The target is the RNA-binding protein Hfq.

Target sequence: MAGERAQNLQDTFLNHVRKNKIPLTIFLVNGVKLQGVVTWFDNFCVLLRRDGHSQLVYKHAISTIMPGHPVQLFEPDETAEKA

Starting minibinder sequence: SIEELKEEVLRIANESLEDLYKQGRMTEEQKEKVLSGVREIVEEAEDPRWLRDMIKLLRFQARIRKAAQQ

Predicted complex (target, then binder):
């Protein structure tokens, strides 16, 4: 199922960056730039934390997400390519 | 080359922003502001691995948007 696979990958991405505390830059559709680490998410929202402050970000308001480190979403050989 | 990877990242990002603009979700000024911010990050990138990862992630984000249009 194409829709199910896309949903599964989104959850995988968000869990990966949350678990590994990978900093993200999130651009909103209104031009605002946010930076932080994901601490929680659900079907509608992502919670970003930076310097002890948290921001609730609605997924509908997001235009672009750029992680600060490689995240290697689709390939299990990330450890072999660490060089 | 790194320059080709940077160009591809920016091309995919711009396509996604253009789609939002056409939907009325962004103004031209807002689109240009976001694109400028993305370009700033991409131009400072020196790791081809990060750039290849960003290409995959931006294509992935586009797929999520397409699925949500149903």
């Amino acid at each position: 199922m194409a829709g199910e696979r896309a949903q599964n990958l989104q959850d995988t991405f968000l869990n990966h960056v949350r678990k590994n505390k990978i900093p993200l830059t999130i651009f909103l559709v209104n031009g605002v730039k946010l930076q932080g680490v994901v601490t929680w998410f659900d079907n509608f929202c992502v919670l970003l934390r930076r310097d002890g402050h948290s921001q609730l970000v609605y997924k509908h308001a997001i235009s672009t997400i750029m992680p600060g480190h490689p995240v290697q979403l689709f390939e299990p050989d990330e450890t072999a390519e660490k060089a | 080359s790194i320059e080709e990877l940077k160009e591809e990242v920016l091309r995919i990002a711009n396509e996604s922003l253009e789609d939002l603009y056409k939907q009325g979700r962004m103004t031209e000024e807002q689109k240009e502001k976001v694109l400028s911010g993305v370009r700033e990050i991409v131009e400072e990138a020196e790791d081809p691995r990060w750039l290849r990862d960003m290409i995959k992630l931006l294509r992935f984000q586009a797929r999520i948007r397409k699925a949500a249009q149903q």

All structures and outcomes here are computational predictions, not laboratory measurements.

## Round 1: M26I

Binder M26, in the loop after helix 1, rests against Hfq V29. With isoleucine here, the design is predicted to bind far worse than the starting incumbent. I26 still meets V29, but binder L20 loses Hfq S63, suggesting that a β-branched side chain shifts the loop and the adjoining helix.

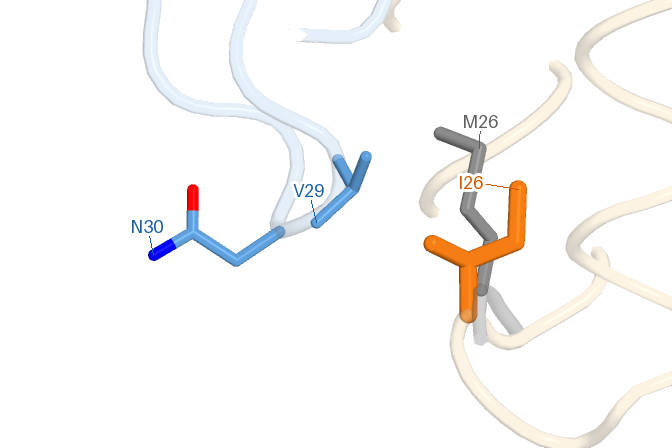
M26I beside Hfq V29 and N30, with the old side chain gray, the new one orange and target residues blue. In every panel, a dashed line is a polar contact in that particular model; only those that persist from model to model count as bonds in the text.

## Round 2: D53L+M54F

In helix 3, binder D53 touches Hfq P70 and hydrogen-bonds to the backbone of V71 and Q72; binder M54 contacts Hfq M66 and P67. The pair is expected to reduce affinity. L53 meets target P67, V71 and L73, and F54 adds target T64. Leucine's side chain cannot hydrogen-bond, a loss that may outweigh the new packing.

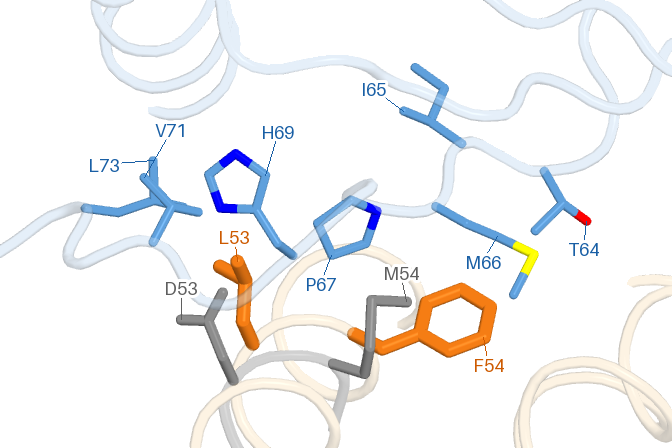
D53L+M54F with Hfq T64, M66, P67, V71 and L73.

## Round 3: W50Y

Binder W50, in helix 3, lies against Hfq M66, H69 and P70 and hydrogen-bonds to the P67 backbone. Predicted binding is about the same with tyrosine, which is not retained. The smaller ring gives up M66 but preserves the other interactions, apparently enough in this background.

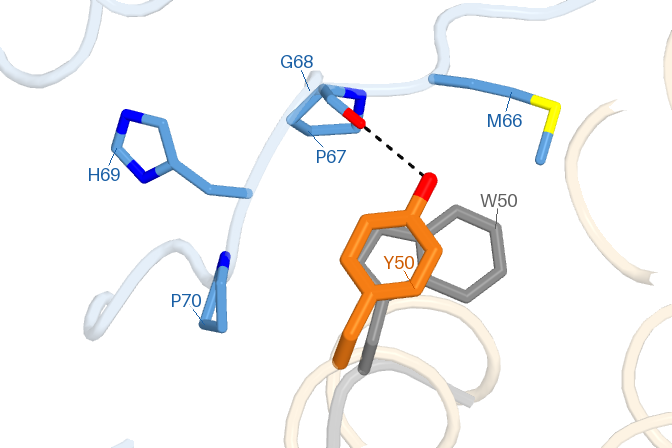
W50Y beside Hfq M66 through P70.

## Round 4: R49K

Binder R49, in helix 3, only grazes Hfq Q72. Lysine is expected to leave affinity essentially unchanged, so the incumbent stays. K49 keeps the positive charge and leans on target P70, a contact that seems to add little.

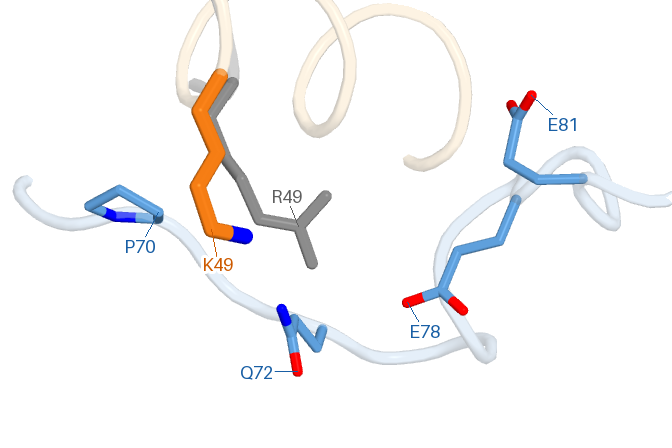
R49K with Hfq P70, Q72, E78 and E81.

## Round 5: M54L+F60I

Along helix 3, binder M54 touches Hfq M66 and P67, while binder F60 covers Hfq L9, Q10, L73 and F74. The double mutant is predicted to bind comparably and is set aside. L54 keeps only target M66, I60 trades target L73 for A6, and binder R63 and I64 gain Hfq A6 and Q7, respectively. Gains and losses may cancel.

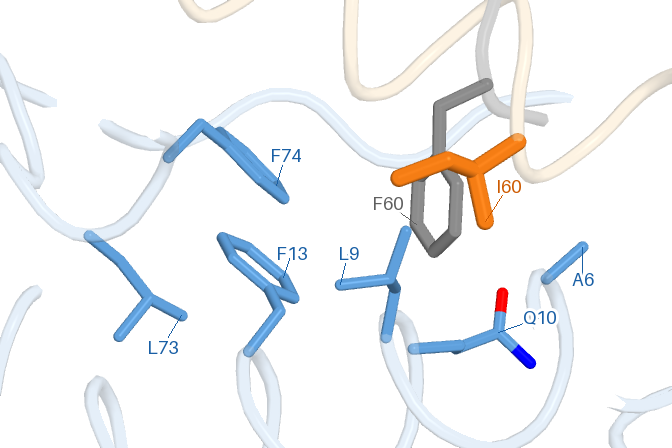
F60I among Hfq A6, L9, Q10, L73 and F74.

## Round 6: K33I

In helix 2, binder K33 sits against Hfq G31. Isoleucine makes no appreciable difference to predicted affinity, and lysine stays. The same contact persists, suggesting that it needs no charge.

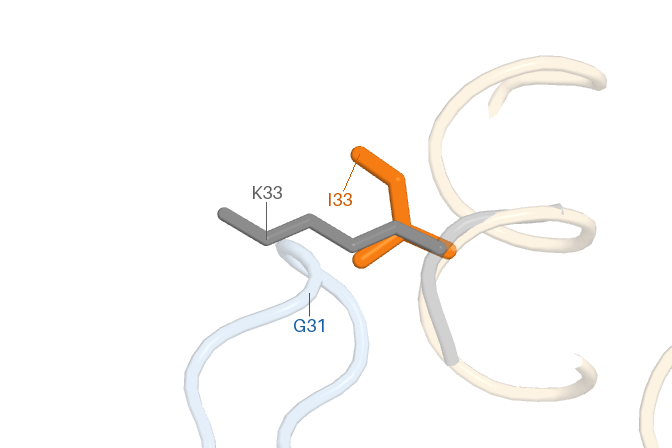
K33I next to Hfq G31.

## Round 7: D53N+I64E

Binder D53 touches Hfq P70 and bonds to the V71 and Q72 backbone; farther along helix 3, binder I64 touches Hfq Q10. Expected affinity holds level, and neither mutation is kept. N53 retains target P70 and the V71 bond, while E64 moves to target A6. An amide may thus partly substitute for aspartate.

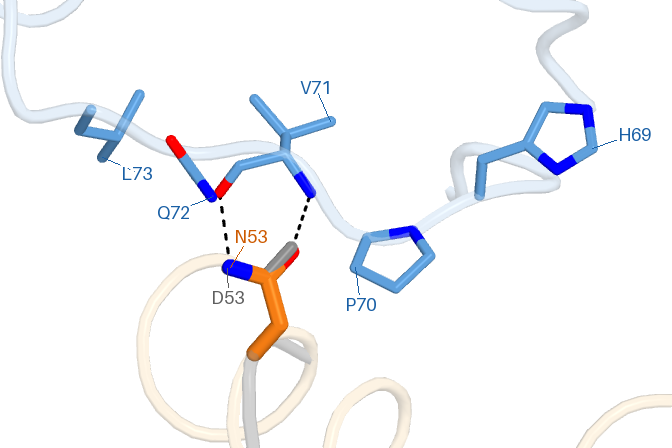
D53N beside Hfq P70, V71 and Q72.

## Round 8: F60T+Q61I

Binder F60 spans Hfq L9, Q10, L73 and F74, and its helix 3 neighbor Q61 contacts Hfq I65 and hydrogen-bonds to its backbone. This variant is predicted to bind worse. T60 reaches only target L9, and I61 finds no lasting partner. Reduced nonpolar coverage and the missing hydrogen bond could both contribute.

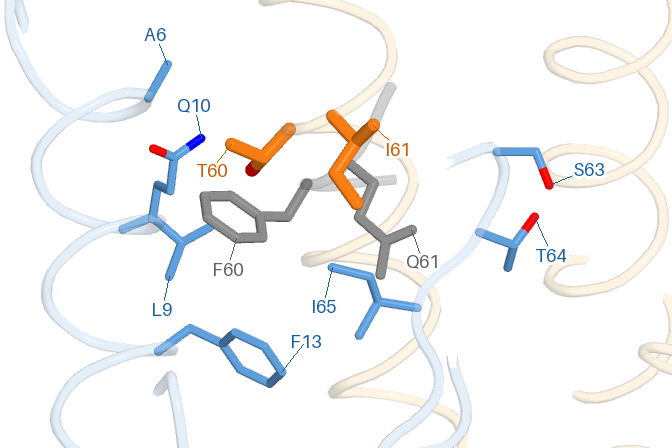
F60T+Q61I with Hfq L9, Q10, F13 and I65.

## Round 9: M26L+D53R

Binder M26 contacts Hfq V29 from the loop, while binder D53 engages Hfq P70 through Q72. Together, the mutations are expected to reduce affinity sharply. L26 still meets target V29, but R53 merely brushes the target. The long, positive arginine probably cannot reproduce aspartate's backbone bonds, although losing methionine may also hurt, as in round 1.

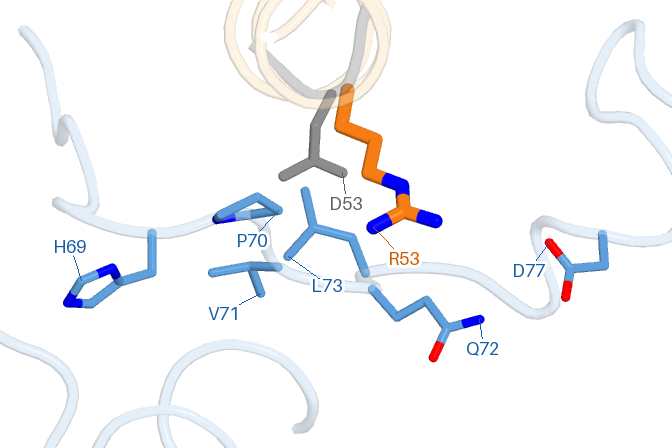
D53R near Hfq P70, V71, Q72 and L73.

## Round 10: R49H+F60L

Binder R49 skims Hfq Q72, and binder F60 lies across Hfq L9, Q10, L73 and F74. Predicted binding is little changed, leaving the incumbent in place. H49 meets target P70, and L60 meets target A6 and L9. As in round 5, an aliphatic residue seems able to replace the ring at position 60.

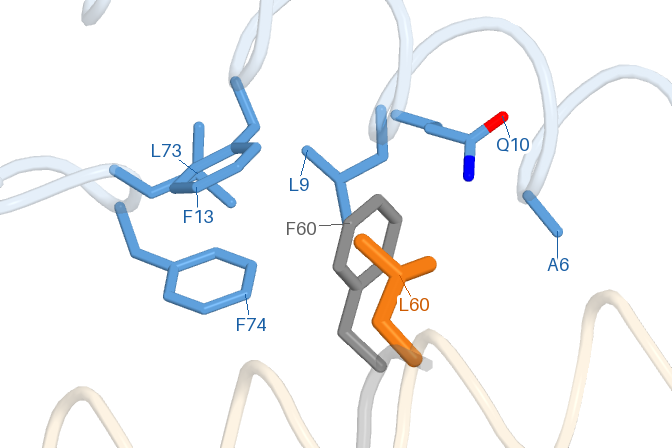
F60L among Hfq A6, L9, Q10 and F74.

## Round 11: V34L+W50I

Binder V34, in helix 2, touches Hfq F27 and G31; binder W50 engages Hfq M66, P67, H69 and P70. The mutant is predicted to bind far worse. It cannot be placed reliably on the target, so its contacts are unknown. Isoleucine lacks tryptophan's ring and hydrogen-bond donor, and leucine may crowd position 34, but either explanation is conjecture.

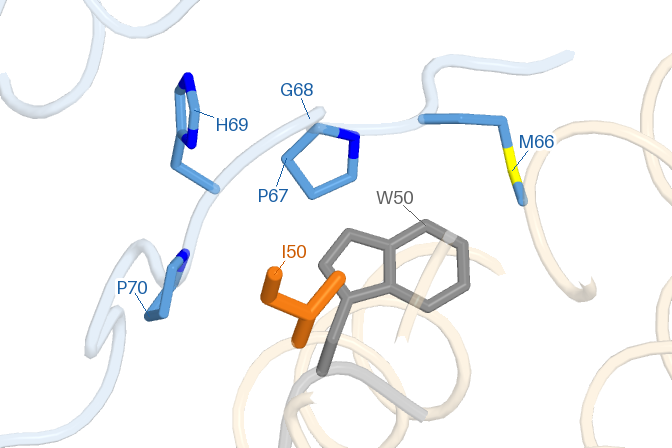
W50I with Hfq M66 through P70.

## Round 12: L17V+V38T

Binder L17, in helix 1, lightly contacts Hfq S63 and T64, while binder V38, in helix 2, rests on Hfq F27 and M66. These mutations are expected to reduce affinity. V17 grazes only target S63, and T38 loses target F27. A hydroxyl may suit this nonpolar patch poorly, though shortening residue 17 could also loosen the binder's core.

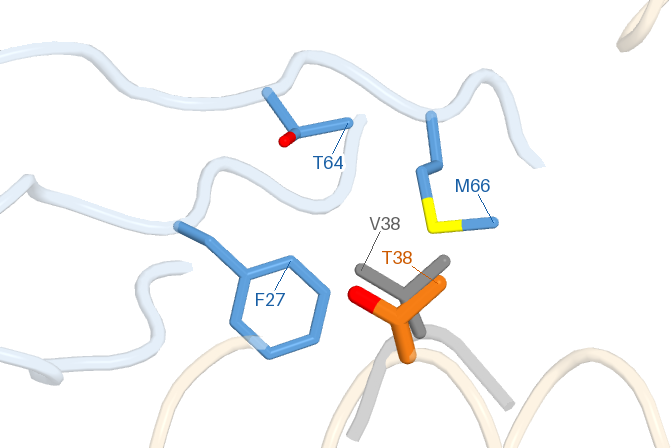
V38T beside Hfq F27, T64 and M66.

## Round 13: F60I+I64L

Binder F60 contacts Hfq L9, Q10, L73 and F74, whereas binder I64, one turn later, reaches only Hfq Q10. The design is predicted to bind better and becomes the incumbent. I60 meets target A6, L9 and Q10, and L64 spreads over target A6, Q7 and Q10. Binder K56 gains a hydrogen bond to the Hfq E75 backbone, while binder Q61 loses its bond to Hfq I65. The two aliphatic residues plausibly fit the target's helix more closely, but neither is tested alone.

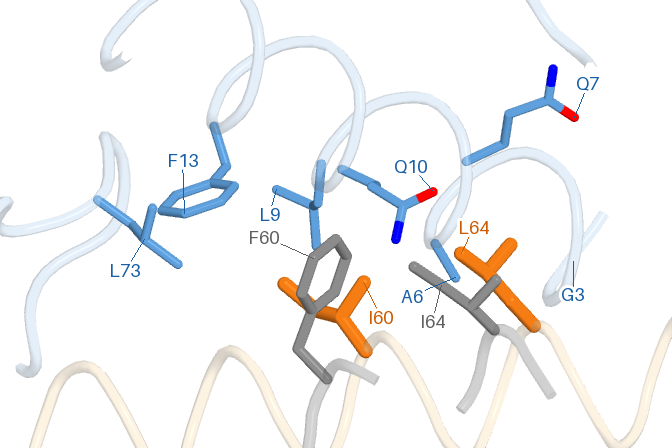
F60I+I64L against Hfq A6, Q7, L9 and Q10.

## Round 14: A13Q

Binder A13, in helix 1, has no persistent target contact. Glutamine is expected to enhance affinity and is carried forward. Q13 touches and hydrogen-bonds to Hfq T64, so the longer polar side chain probably bridges a gap that alanine cannot. Binder K56 and Q61 also gain bonds to the backbone of Hfq F74 and I62, respectively, although binder L20, V34 and V38 lose some packing.

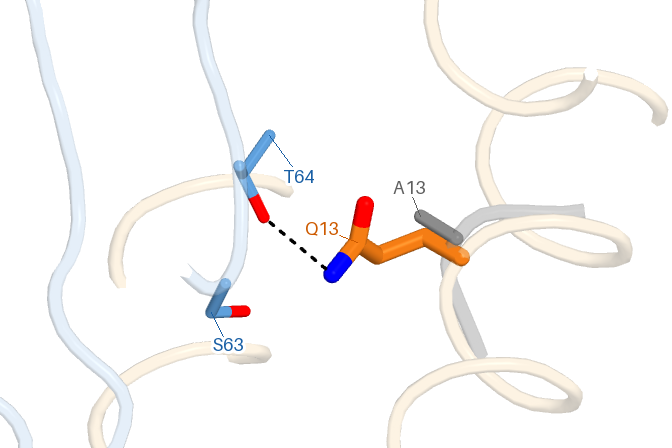
A13Q beside Hfq S63 and T64.

## Round 15: W50Y

In the current incumbent, W50 still lies on Hfq M66, H69 and P70 and bonds to the P67 backbone. This time, the tyrosine variant is predicted to bind worse. Y50 keeps the bond but exchanges packing on target M66 for P67. Binder R49, D53 and Q61 also lose interactions. Because round 3 tolerates losing M66, the cost appears to depend on the surrounding interface.

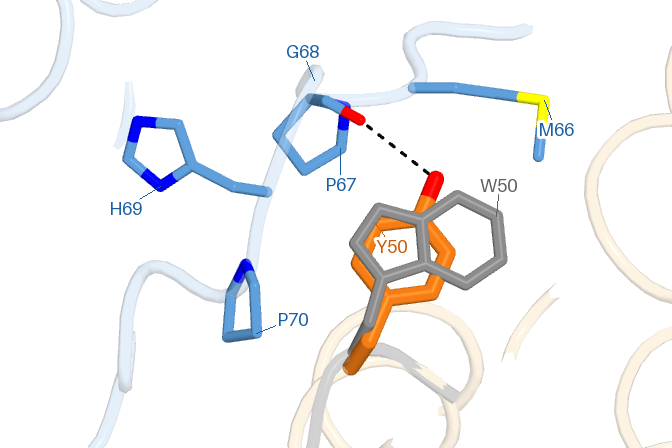
W50Y with Hfq M66, P67, H69 and P70.

## Round 16: K66R

Binder K66, late in helix 3, makes no sustained contact with Hfq. Expected affinity is similar with arginine, which is not adopted. R66 likewise finds no partner, consistent with a position outside the interface.

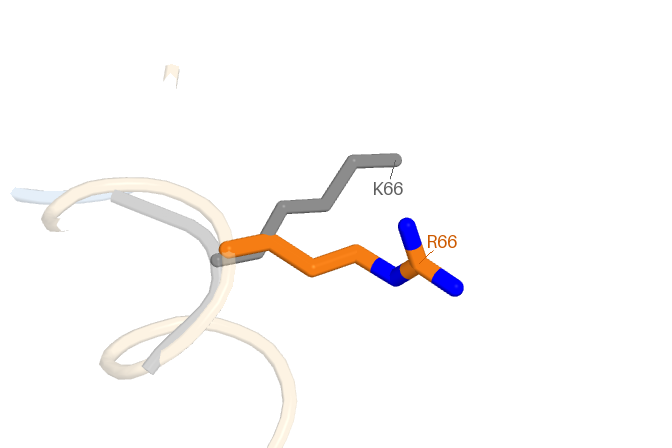
K66R, with no Hfq residue close enough to be drawn.

## Round 17: R59Q+I60F

In helix 3, binder R59 brushes Hfq E81 and K82, and binder I60 now contacts Hfq A6, L9, Q10 and F74. The pair is expected to reduce affinity greatly. Q59 has no stable contact, F60 keeps only target A6 and L9, and binder R25 loses its hold on Hfq H60. Phenylalanine may fit poorly beside binder L64, or removing a positive charge near the target's acidic tail may matter.

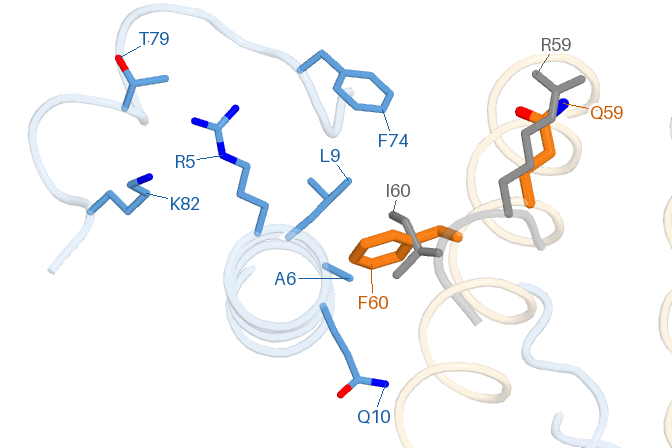
R59Q+I60F with Hfq A6, L9, Q10, F74 and K82.

## Round 18: R63A+R65N

Toward the end of helix 3, binder R63 skims Hfq A2 and A6, and binder R65 hydrogen-bonds to the backbone of Hfq I62 and S63. The variant is predicted to bind better, and both mutations are kept. A63 meets target M1, while N65 has no regular partner. Binder L20 and Q61 gain Hfq S63, though Q61 loses its bond to Hfq I62 and binder Q13 its packing on Hfq T64. Removing two bulky cations may let the helix settle, but the contacts do not clearly explain the gain.

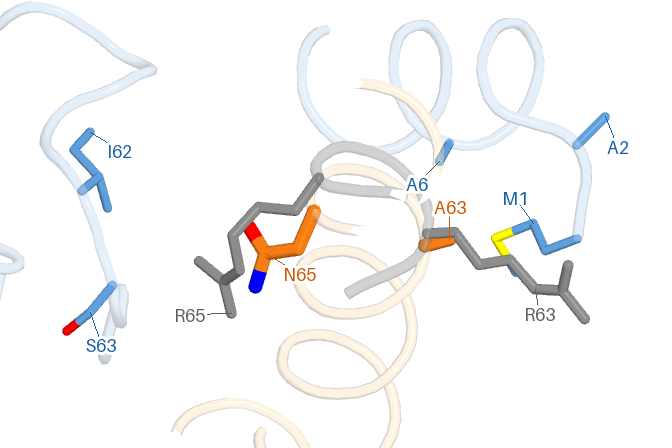
R63A+R65N with Hfq M1, A2, A6, I62 and S63.

## Round 19: W50Y

Binder W50 again contacts Hfq M66, H69 and P70 and bonds to the P67 backbone. Tyrosine is expected to reduce affinity, so tryptophan remains. As in round 15, Y50 preserves the bond and touches target P67 instead of M66. The larger ring seems to matter more in these later backgrounds.

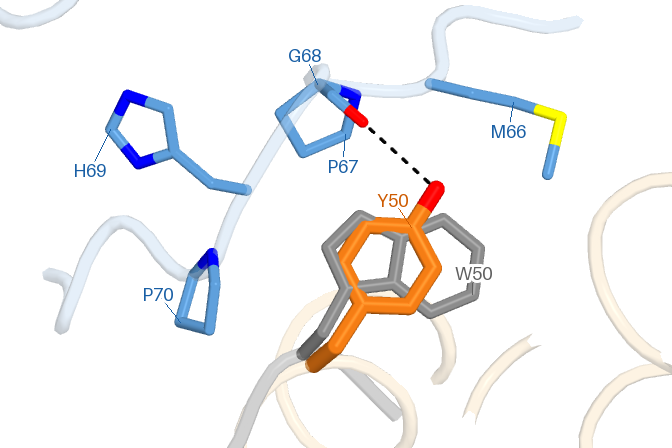
W50Y alongside Hfq M66 through P70.

## Final design

The best design carries A13Q+F60I+R63A+I64L+R65N. Its interface is modelled with confidence, and it is predicted to bind far better than the starting design.

Final sequence: SIEELKEEVLRIQNESLEDLYKQGRMTEEQKEKVLSGVREIVEEAEDPRWLRDMIKLLRIQAALNKAAQQ

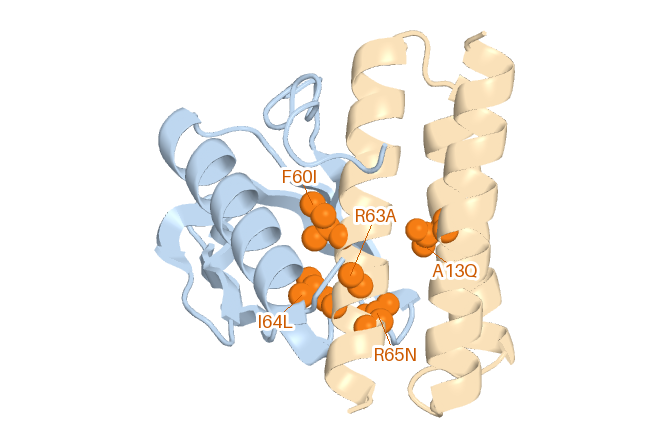
The final complex, with Hfq pale blue, the binder pale orange and side chains that differ from the start as orange spheres.

The predictions favor an interface carried largely by binder helix 3. Aliphatic I60 and L64 together cover the Hfq helix around A6 to Q10, while binder W50, M54 and L57 supply nonpolar packing around Hfq F13, M66 and P67. Tryptophan is preferred at 50, where it also bonds to the target backbone, and position 53 suits a short hydrogen-bond acceptor. Alanine at 63 and asparagine at 65 are favored as a pair over arginines.

Elsewhere, the predictions favor binder Q13 for its hydrogen bond to Hfq T64, methionine at 26 against Hfq V29, and nonpolar residues at 34, 38 and 41 over Hfq F27. They disfavor M26I and, in the improved designs, W50Y. Paired mutations also argue, less directly, against leucine or arginine at 53, isoleucine at 50, and threonine at 38 or 60.